Redesigning an antibody against 4-oxalocrotonate tautomerase

The target is bacterial 4-oxalocrotonate tautomerase: MPFVTLTVRKPKTAEFKDKVFAAVHAALVATGVPDTDRFQRVLELDAADFRYDSHYPDVTTTRTDDFVLIEIVWSVGRSVKVKKKLLAELMDHLRASGFDPENVMVVFKETNWENWSFAGGRILHT

The starting antibody Fv, with heavy (HC) and light (LC) chains each numbered sequentially: VH: EVQLLESGGGLVQPGGSLRLSCAASGFTDDDYHMAWVRQAPGKGLEWVSLLLGGFGSMYYADSVKGRFTISRDNSKNTLFLQMNRLRVEDTAVYFCVRFPRDRGLMFELWGRGTLVTVSS VL: DIQMTQSPSTLSASVGDRVTMTCRASQTTGKNLAWYQQKPGKAPKLLIYQISKLHSGIPSRFSGSGSGTEFTLTISSLQPDDVATYYCQQGYRGATFGLGTKVEIK

Co-folded model of the target and the binder:
């Protein structure tokens, strides 16, 4: 069950945010996530409150005000191969949408089953 | 060996419609992206539309947005381009293209093309 | 949009010559740059992808190089079969082709 957070600088259009949300979801589905398994949010910050280096460590362009940080919280057990597939799919969708792939940073955050409660204080599969 | 075969080109008046087809002569699955790329007579190449594998996301060049629709029939290994409200500047050879996922937009396998002529 | 400028427009050389042509992008393409060969009446054929990777079945006399915004296609020893128009294409943000370099034999 992935939980996706986008962090961006203000302002961004609904179209900009929708394209990124759609790209991330499509990439997750490509790795076997069910289409109905969609939990997403966006955090929009003033530029002074969201800082990032323009080039570190290996950016081939320059990070701009259109930089997007994507955090994906999901269950443990996915290999590096699965993560690479997700990243490749995500970059294909972003390129097709006209986004600069170097403006997108992804962080995976993994946690065990027992750390998820979706409703009612219940832990599934325990 | 996979081959791509385009059809449906022809002569049409401005404002008319055409539907292009692209048949794949091999297994076509969700592991590949598809595209339409066009070339006006004596001119360079222009990307028209993309259909990405997996989720099936569709993308269009600004010059054709709202007029052209890309689609696929997976049961028949066929890609389509519905072209509406055609203009003289849409006159071109239209190529069907297949390319791998996760390699960027690099157009690996091309069909032979089908000519669309938009003229009064 | 990333604009692609190819030079020269036309290039004449003798069989056996080393031939180079350039492609310049209005902004960086990352590593998503490809080269295509097109003969009259035929579809383009992929030669080089990701700047310098030779596509399957392409003769080793073709090579690509460059980075950032400037890229070069080289034919180490021109053959009669290499008479064609060559296009560069960025696949970094959408897809954009150059206008081509036509290669002829003197």
């Amino acid at each position: 069950m992935p939980f996706v957070t986008l962090t961006v600088r203000k302002p961004k259009t609904a179209e900009f945010k929708d394209k990124v949300f759609a790209a991330v979801h499509a990439a997750l589905v490509a790795t076997g996530v069910p289409d109905t398994d969609r939990f997403q949010r966006v955090l929009e910050l003033d530029a002074a409150d969201f800082r990032y280096d323009s080039h570190y460590p290996d950016v081939t362009t320059t990070r701009t005000d259109d930089f997007v940080l994507i955090e994906i919280v999901w269950s443990v057990g996915r290999s590096v191969k699965v993560k690479k597939k997700l990243l490749a799919e995500l970059m294909d969708h972003l390129r097709a949408s006209g986004f600069d792939p170097e403006n997108v940073m992804v962080v995976f955050k993994e946690t065990n089953w027992e750390n998820w409660s979706f409703a009612g204080g219940r832990i599934l599969h325990t | 060996e996979v081959q791509l075969l385009e059809s449906g080109g022809g002569l049409v008046q401005p404002g008319g419609s055409l539907r292009l087809s692209c048949a794949a002569s091999g297994f076509t699955d969700d592991d590949y992206h598809m595209a339409w790329v066009r070339q006006a007579p004596g001119k360079g190449l222009e990307w028209v539309s993309l259909l990405l594998g997996g989720f099936g996301s569709m993308y269009y060049a600004d010059s054709v947005k709202g007029r052209f629709t890309i689609s696929r029939d997976n049961s028949k290994n066929t890609l389509f381009l519905q072209m509406n409200r055609l203009r003289v500047e849409d006159t071109a050879v239209y190529f069907c293209v297949r390319f791998p996922r996760d390699r960027g937009l690099m157009f690996e396998l091309w069909g032979r093309g089908t000519l669309v002529t938009v003229s009064s | 949009d990333i604009q692609m400028t190819q030079s020269p427009s036309t290039l004449s050389a003798s069989v056996g010559d080393r031939v180079t042509m350039t492609c310049r992008a209005s902004q960086t393409t990352g590593k998503n740059l490809a080269w295509y060969q097109q003969k009259p009446g035929k579809a383009p054929k992929l030669l080089i992808y990701q700047i310098s990777k030779l596509h399957s079945g392409i003769p080793s006399r073709f090579s690509g190089s460059g980075s950032g915004t400037e890229f070069t296609l080289t034919i180490s020893s021109l053959q009669p079969d290499d008479v064609a128009t060559y296009y560069c294409q960025q696949g970094y943000r959408g897809a954009t082709f150059g206008l081509g370099t036509k290669v002829e034999i003197k």

All structures and binding effects here are computed predictions, not measurements.

Q: HC Leu52 rests against target His93, and LC Gly94 forms a backbone hydrogen bond with target Arg95. What do HC L52Y and LC G94L do?

A: They give a predicted loss, so the parent sequence stays. No reliable pose emerges, and although both swaps add bulk, this step cannot separate their effects.

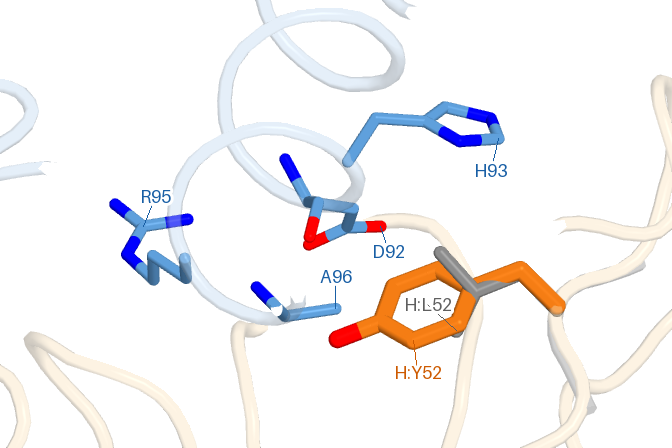
HC L52Y overlaid on the parent pose near target Asp92 and His93, with the old side chain gray, the new orange and target residues blue. Dashes in these pictures mark polar contacts in a single prediction; the description keeps to bonds found in a majority of the models.

Q: HC Ser57 grazes target Ala26 and His93, while LC Gly30 has no steady contact. How do HC S57T and LC G30N fare?

A: The variant is predicted to bind more weakly and is dropped. Its pose is uncertain, leaving no contacts to explain why.

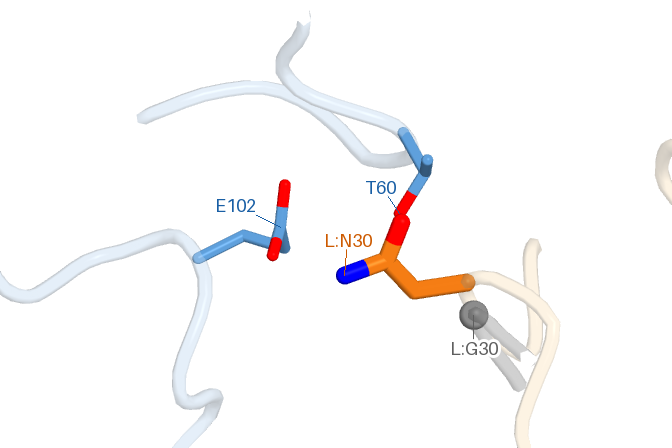
LC G30N overlaid on the parent pose near target Thr60 and Glu102.

Q: What about HC S57I, at that same lightly touching serine, with LC A95F, where alanine has no steady contact?

A: This is a predicted gain, and both swaps enter the parent sequence. HC Ile57 packs against target Ala26 and His93, and LC Phe95 reaches target Ala96, which HC Leu50 releases. Larger nonpolar side chains probably cover these helical surfaces better.

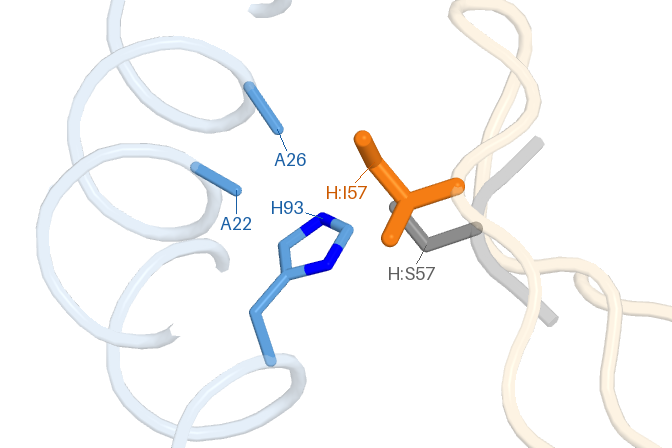
HC S57I beside target Ala22, Ala26 and His93.

Q: HC Ile57 now sits on target Ala26 and His93, and LC Gly91 brushes target Arg95. What follows from HC I57L and LC G91S?

A: The pair is predicted to strengthen binding and is carried forward. HC Leu57 adds target Ala22 to its contacts, perhaps because leucine branches farther from the backbone. LC Ser91 still makes little contact, but LC Asn32 and the LC Tyr92 backbone gain hydrogen bonds to target Arg95. Either swap could be responsible.

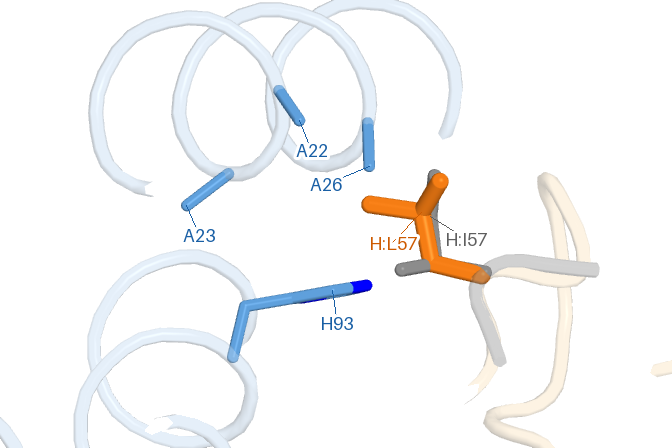
HC I57L among target Ala22, Ala23, Ala26 and His93.

Q: HC Leu105 contacts target Asp92 and Arg95. LC Tyr92 lies against target Arg95, Asp100 and Pro101, hydrogen bonding to the first two. What happens with HC L105I and LC Y92Q?

A: A large predicted loss leaves the parent sequence in place. LC Gln92 keeps target Asp100 and Pro101, but both swapped residues lose target Arg95, as does LC Asn32. Loosening the hold on that arginine is a plausible cause.

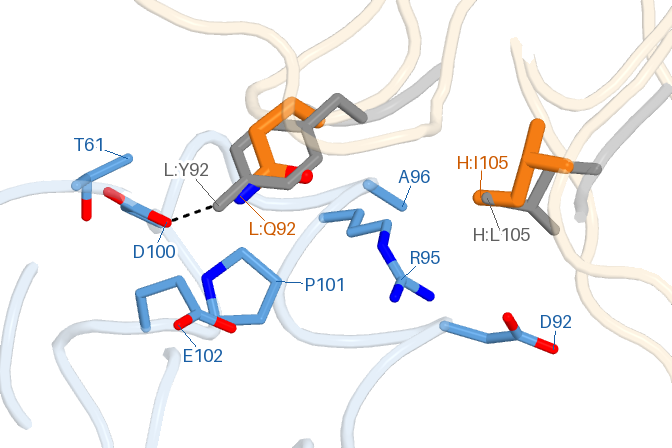
LC Y92Q and HC L105I around target Asp92, Arg95, Asp100 and Pro101.

Q: HC Phe55 covers target His25, Ala26, Val29 and Asp35. What if HC F55Y accompanies LC Y92A, at the tyrosine spanning target Arg95 to Pro101?

A: The design is predicted to bind far more weakly and is set aside. Without a dependable pose, the reason is a guess: alanine removes a well-connected ring, and the added hydroxyl may suit a nonpolar patch poorly.

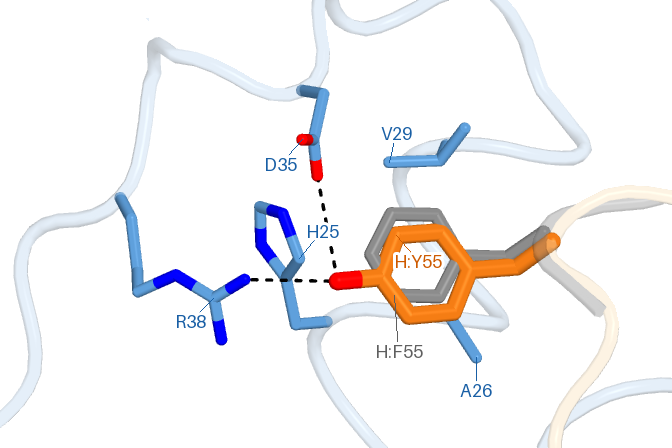
HC F55Y near target His25, Ala26, Val29 and Asp35.

Q: HC His33 hydrogen bonds to target Asp92, and LC Ser91 only skims target Arg95. How do HC H33Y and LC S91W compare?

A: They are predicted to weaken binding, and neither is kept. HC Tyr33 bonds to target Glu89 instead, while LC Trp91 gains little contact for its size. HC Leu105 and LC Asn32 lose their contacts with target Arg95, which may explain the cost.

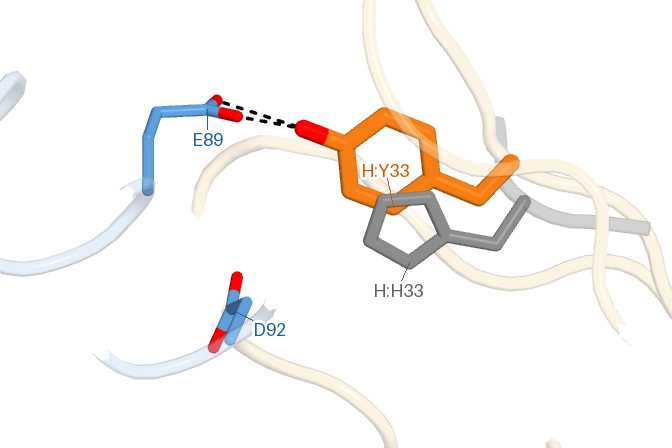
HC H33Y beside target Glu89 and Asp92.

Q: Consider HC F55A, at the ring on the target's Ala26 patch, and LC G94V, at the backbone link to target Arg95. What changes?

A: Predicted binding is about the same, and the parent sequence stands. HC Ala55 touches only target Ala26, LC Val94 preserves the backbone bond, and HC Tyr59 gains a hydrogen bond to target His93. The ring seems dispensable, unless the valine compensates.

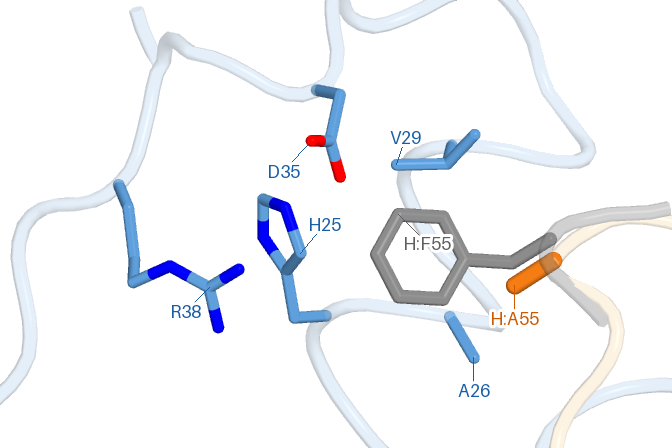
HC F55A near target His25, Ala26 and Val29.

Q: HC Arg101 forms a salt bridge with target Glu89, and HC Leu105 lies on target Asp92 and Arg95. What comes of HC R101E with HC L105I?

A: The result is a large predicted loss, and the pair is discarded. The pose is unresolved, but facing one glutamate with another probably turns attraction into repulsion. The isoleucine, also present in an earlier losing variant, may contribute.

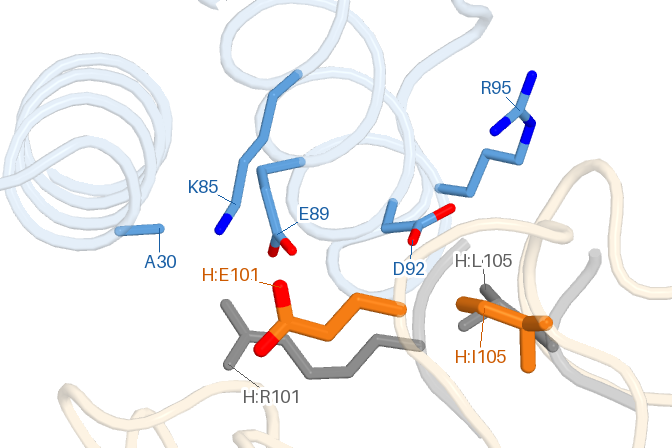
HC R101E and HC L105I near target Glu89, Asp92 and Arg95.

Q: HC Leu52 touches target His93, and HC Tyr59 spans target His93, Ala96 and Ser97. What is the effect of HC L52Q and HC Y59T?

A: These swaps are predicted to weaken binding sharply and are left behind. No convincing pose appears. Polar glutamine and short threonine probably cover this helix less well.

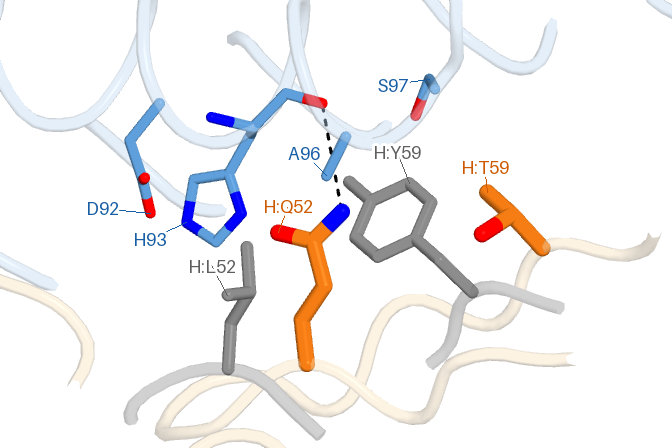
HC L52Q and HC Y59T along target Asp92, His93, Ala96 and Ser97.

Q: With HC Phe55 on the target's Ala26 patch and HC Arg101 paired with target Glu89, where do HC F55N and HC R101M lead?

A: To a large predicted loss, with no trustworthy pose and no change of parent sequence. Methionine cannot form the salt bridge, and asparagine may be too polar for a site that tolerated alanine.

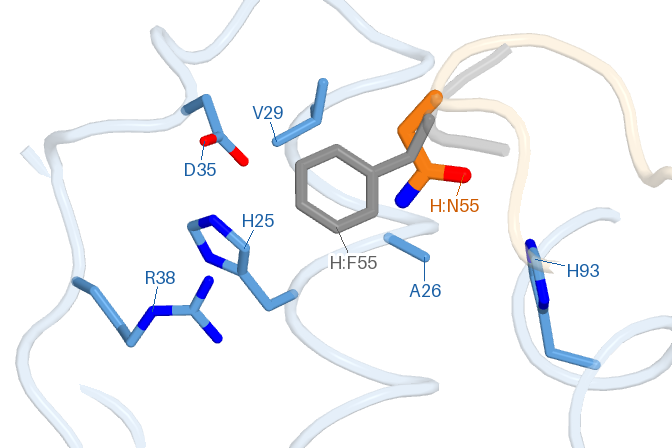
HC F55N near target His25, Ala26, Val29 and Asp35.

Q: HC Asp102 has no steady contact in the parent sequence, while LC Tyr92 engages target Arg95, Asp100 and Pro101. How do HC D102E and LC Y92K perform?

A: The variant is predicted to bind much more weakly and is not retained. LC Lys92 forms a salt bridge with target Asp100 but gives up the tyrosine's packing. HC Glu102 gains several contacts, yet brings its negative charge close to target Glu89. Those costs likely outweigh the additions.

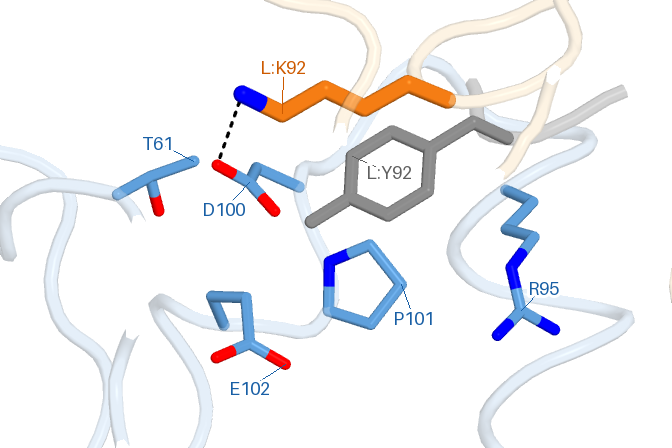
LC Y92K among target Arg95, Asp100 and Pro101.

Q: HC Leu52 meets target His93, and HC Phe55 reaches from target His25 to Asp35. What about HC L52Y with HC F55L?

A: This design is predicted to bind more tightly and becomes the parent sequence. HC Tyr52 packs against target Asp92 and His93 and hydrogen bonds to Glu89, while HC Leu55 holds target Ala26 and Val29. The tyrosine plausibly offsets lost contacts, including HC His33's bond to target Asp92 and some with target Arg95, though neither swap is tested alone.

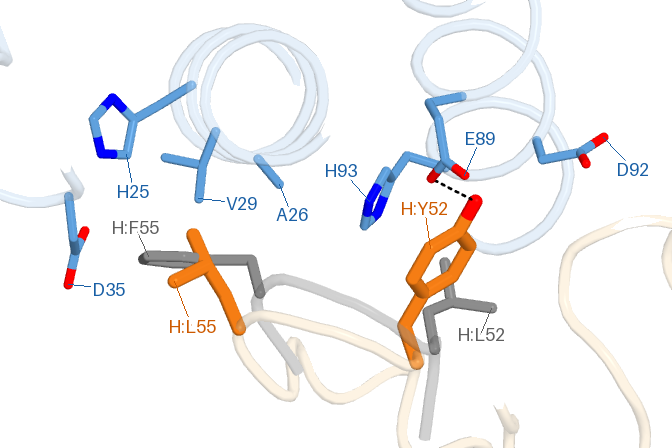
HC F55L and HC L52Y near target Ala26, Val29, Glu89, Asp92 and His93.

Q: HC Gly54 has no steady contact, and LC Gly94 keeps its backbone bond to target Arg95. What do HC G54T and LC G94L bring?

A: They bring a large predicted loss and an uncertain pose, so neither stays. Both variants with LC Leu94 lose while valine was tolerated, suggesting leucine fits poorly. Replacing HC Gly54 may also strain its loop.

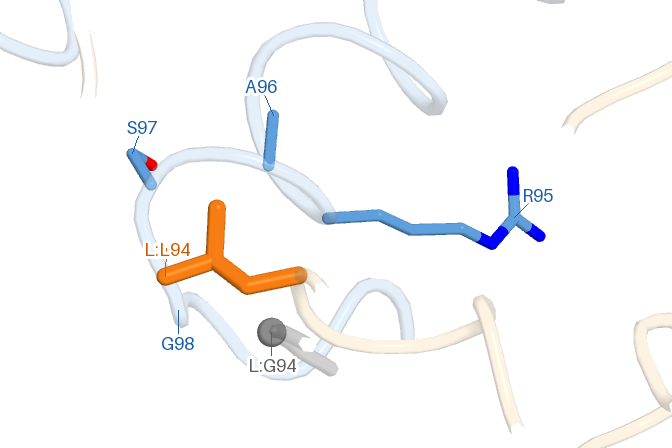
LC G94L overlaid on the parent pose near target Arg95, Ala96, Ser97 and Gly98.

The best design carries HC L52Y, F55L and S57L with LC G91S and A95F. It is predicted to bind far more tightly than the start, with moderate confidence in its interface.

Its sequence is: VH: EVQLLESGGGLVQPGGSLRLSCAASGFTDDDYHMAWVRQAPGKGLEWVSLLYGGLGLMYYADSVKGRFTISRDNSKNTLFLQMNRLRVEDTAVYFCVRFPRDRGLMFELWGRGTLVTVSS VL: DIQMTQSPSTLSASVGDRVTMTCRASQTTGKNLAWYQQKPGKAPKLLIYQISKLHSGIPSRFSGSGSGTEFTLTISSLQPDDVATYYCQQSYRGFTFGLGTKVEIK

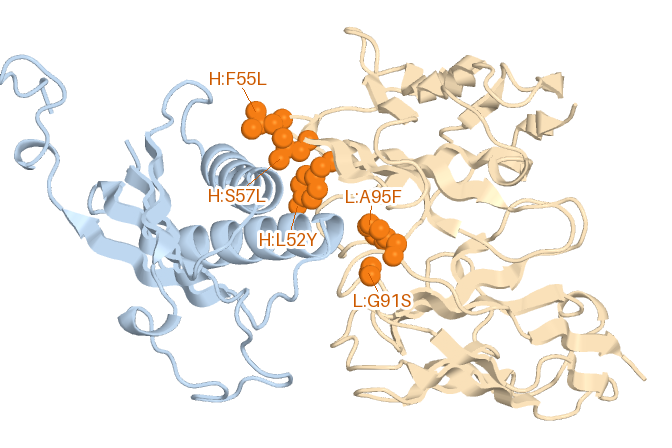
The final complex, with the target pale blue, the binder pale orange and changed side chains as orange spheres.

Although swaps came in pairs, the predictions favor nonpolar cover on the target's helices: leucines at HC 55 and 57 over Ala22, Ala26 and Val29, and phenylalanine at LC 95 on Ala96. They favor tyrosines at HC 52 and 59, which combine packing with hydrogen bonds to target Glu89 and His93, and arginine at HC 101 opposite Glu89.

Around target Asp92 to Pro101, they favor keeping HC Leu105, LC Tyr92 and the backbone bond from LC 94 to Arg95. They disfavor negative charge near target Glu89, polar groups at HC 55, leucine at LC 94 and replacing LC Tyr92, even for a new salt bridge.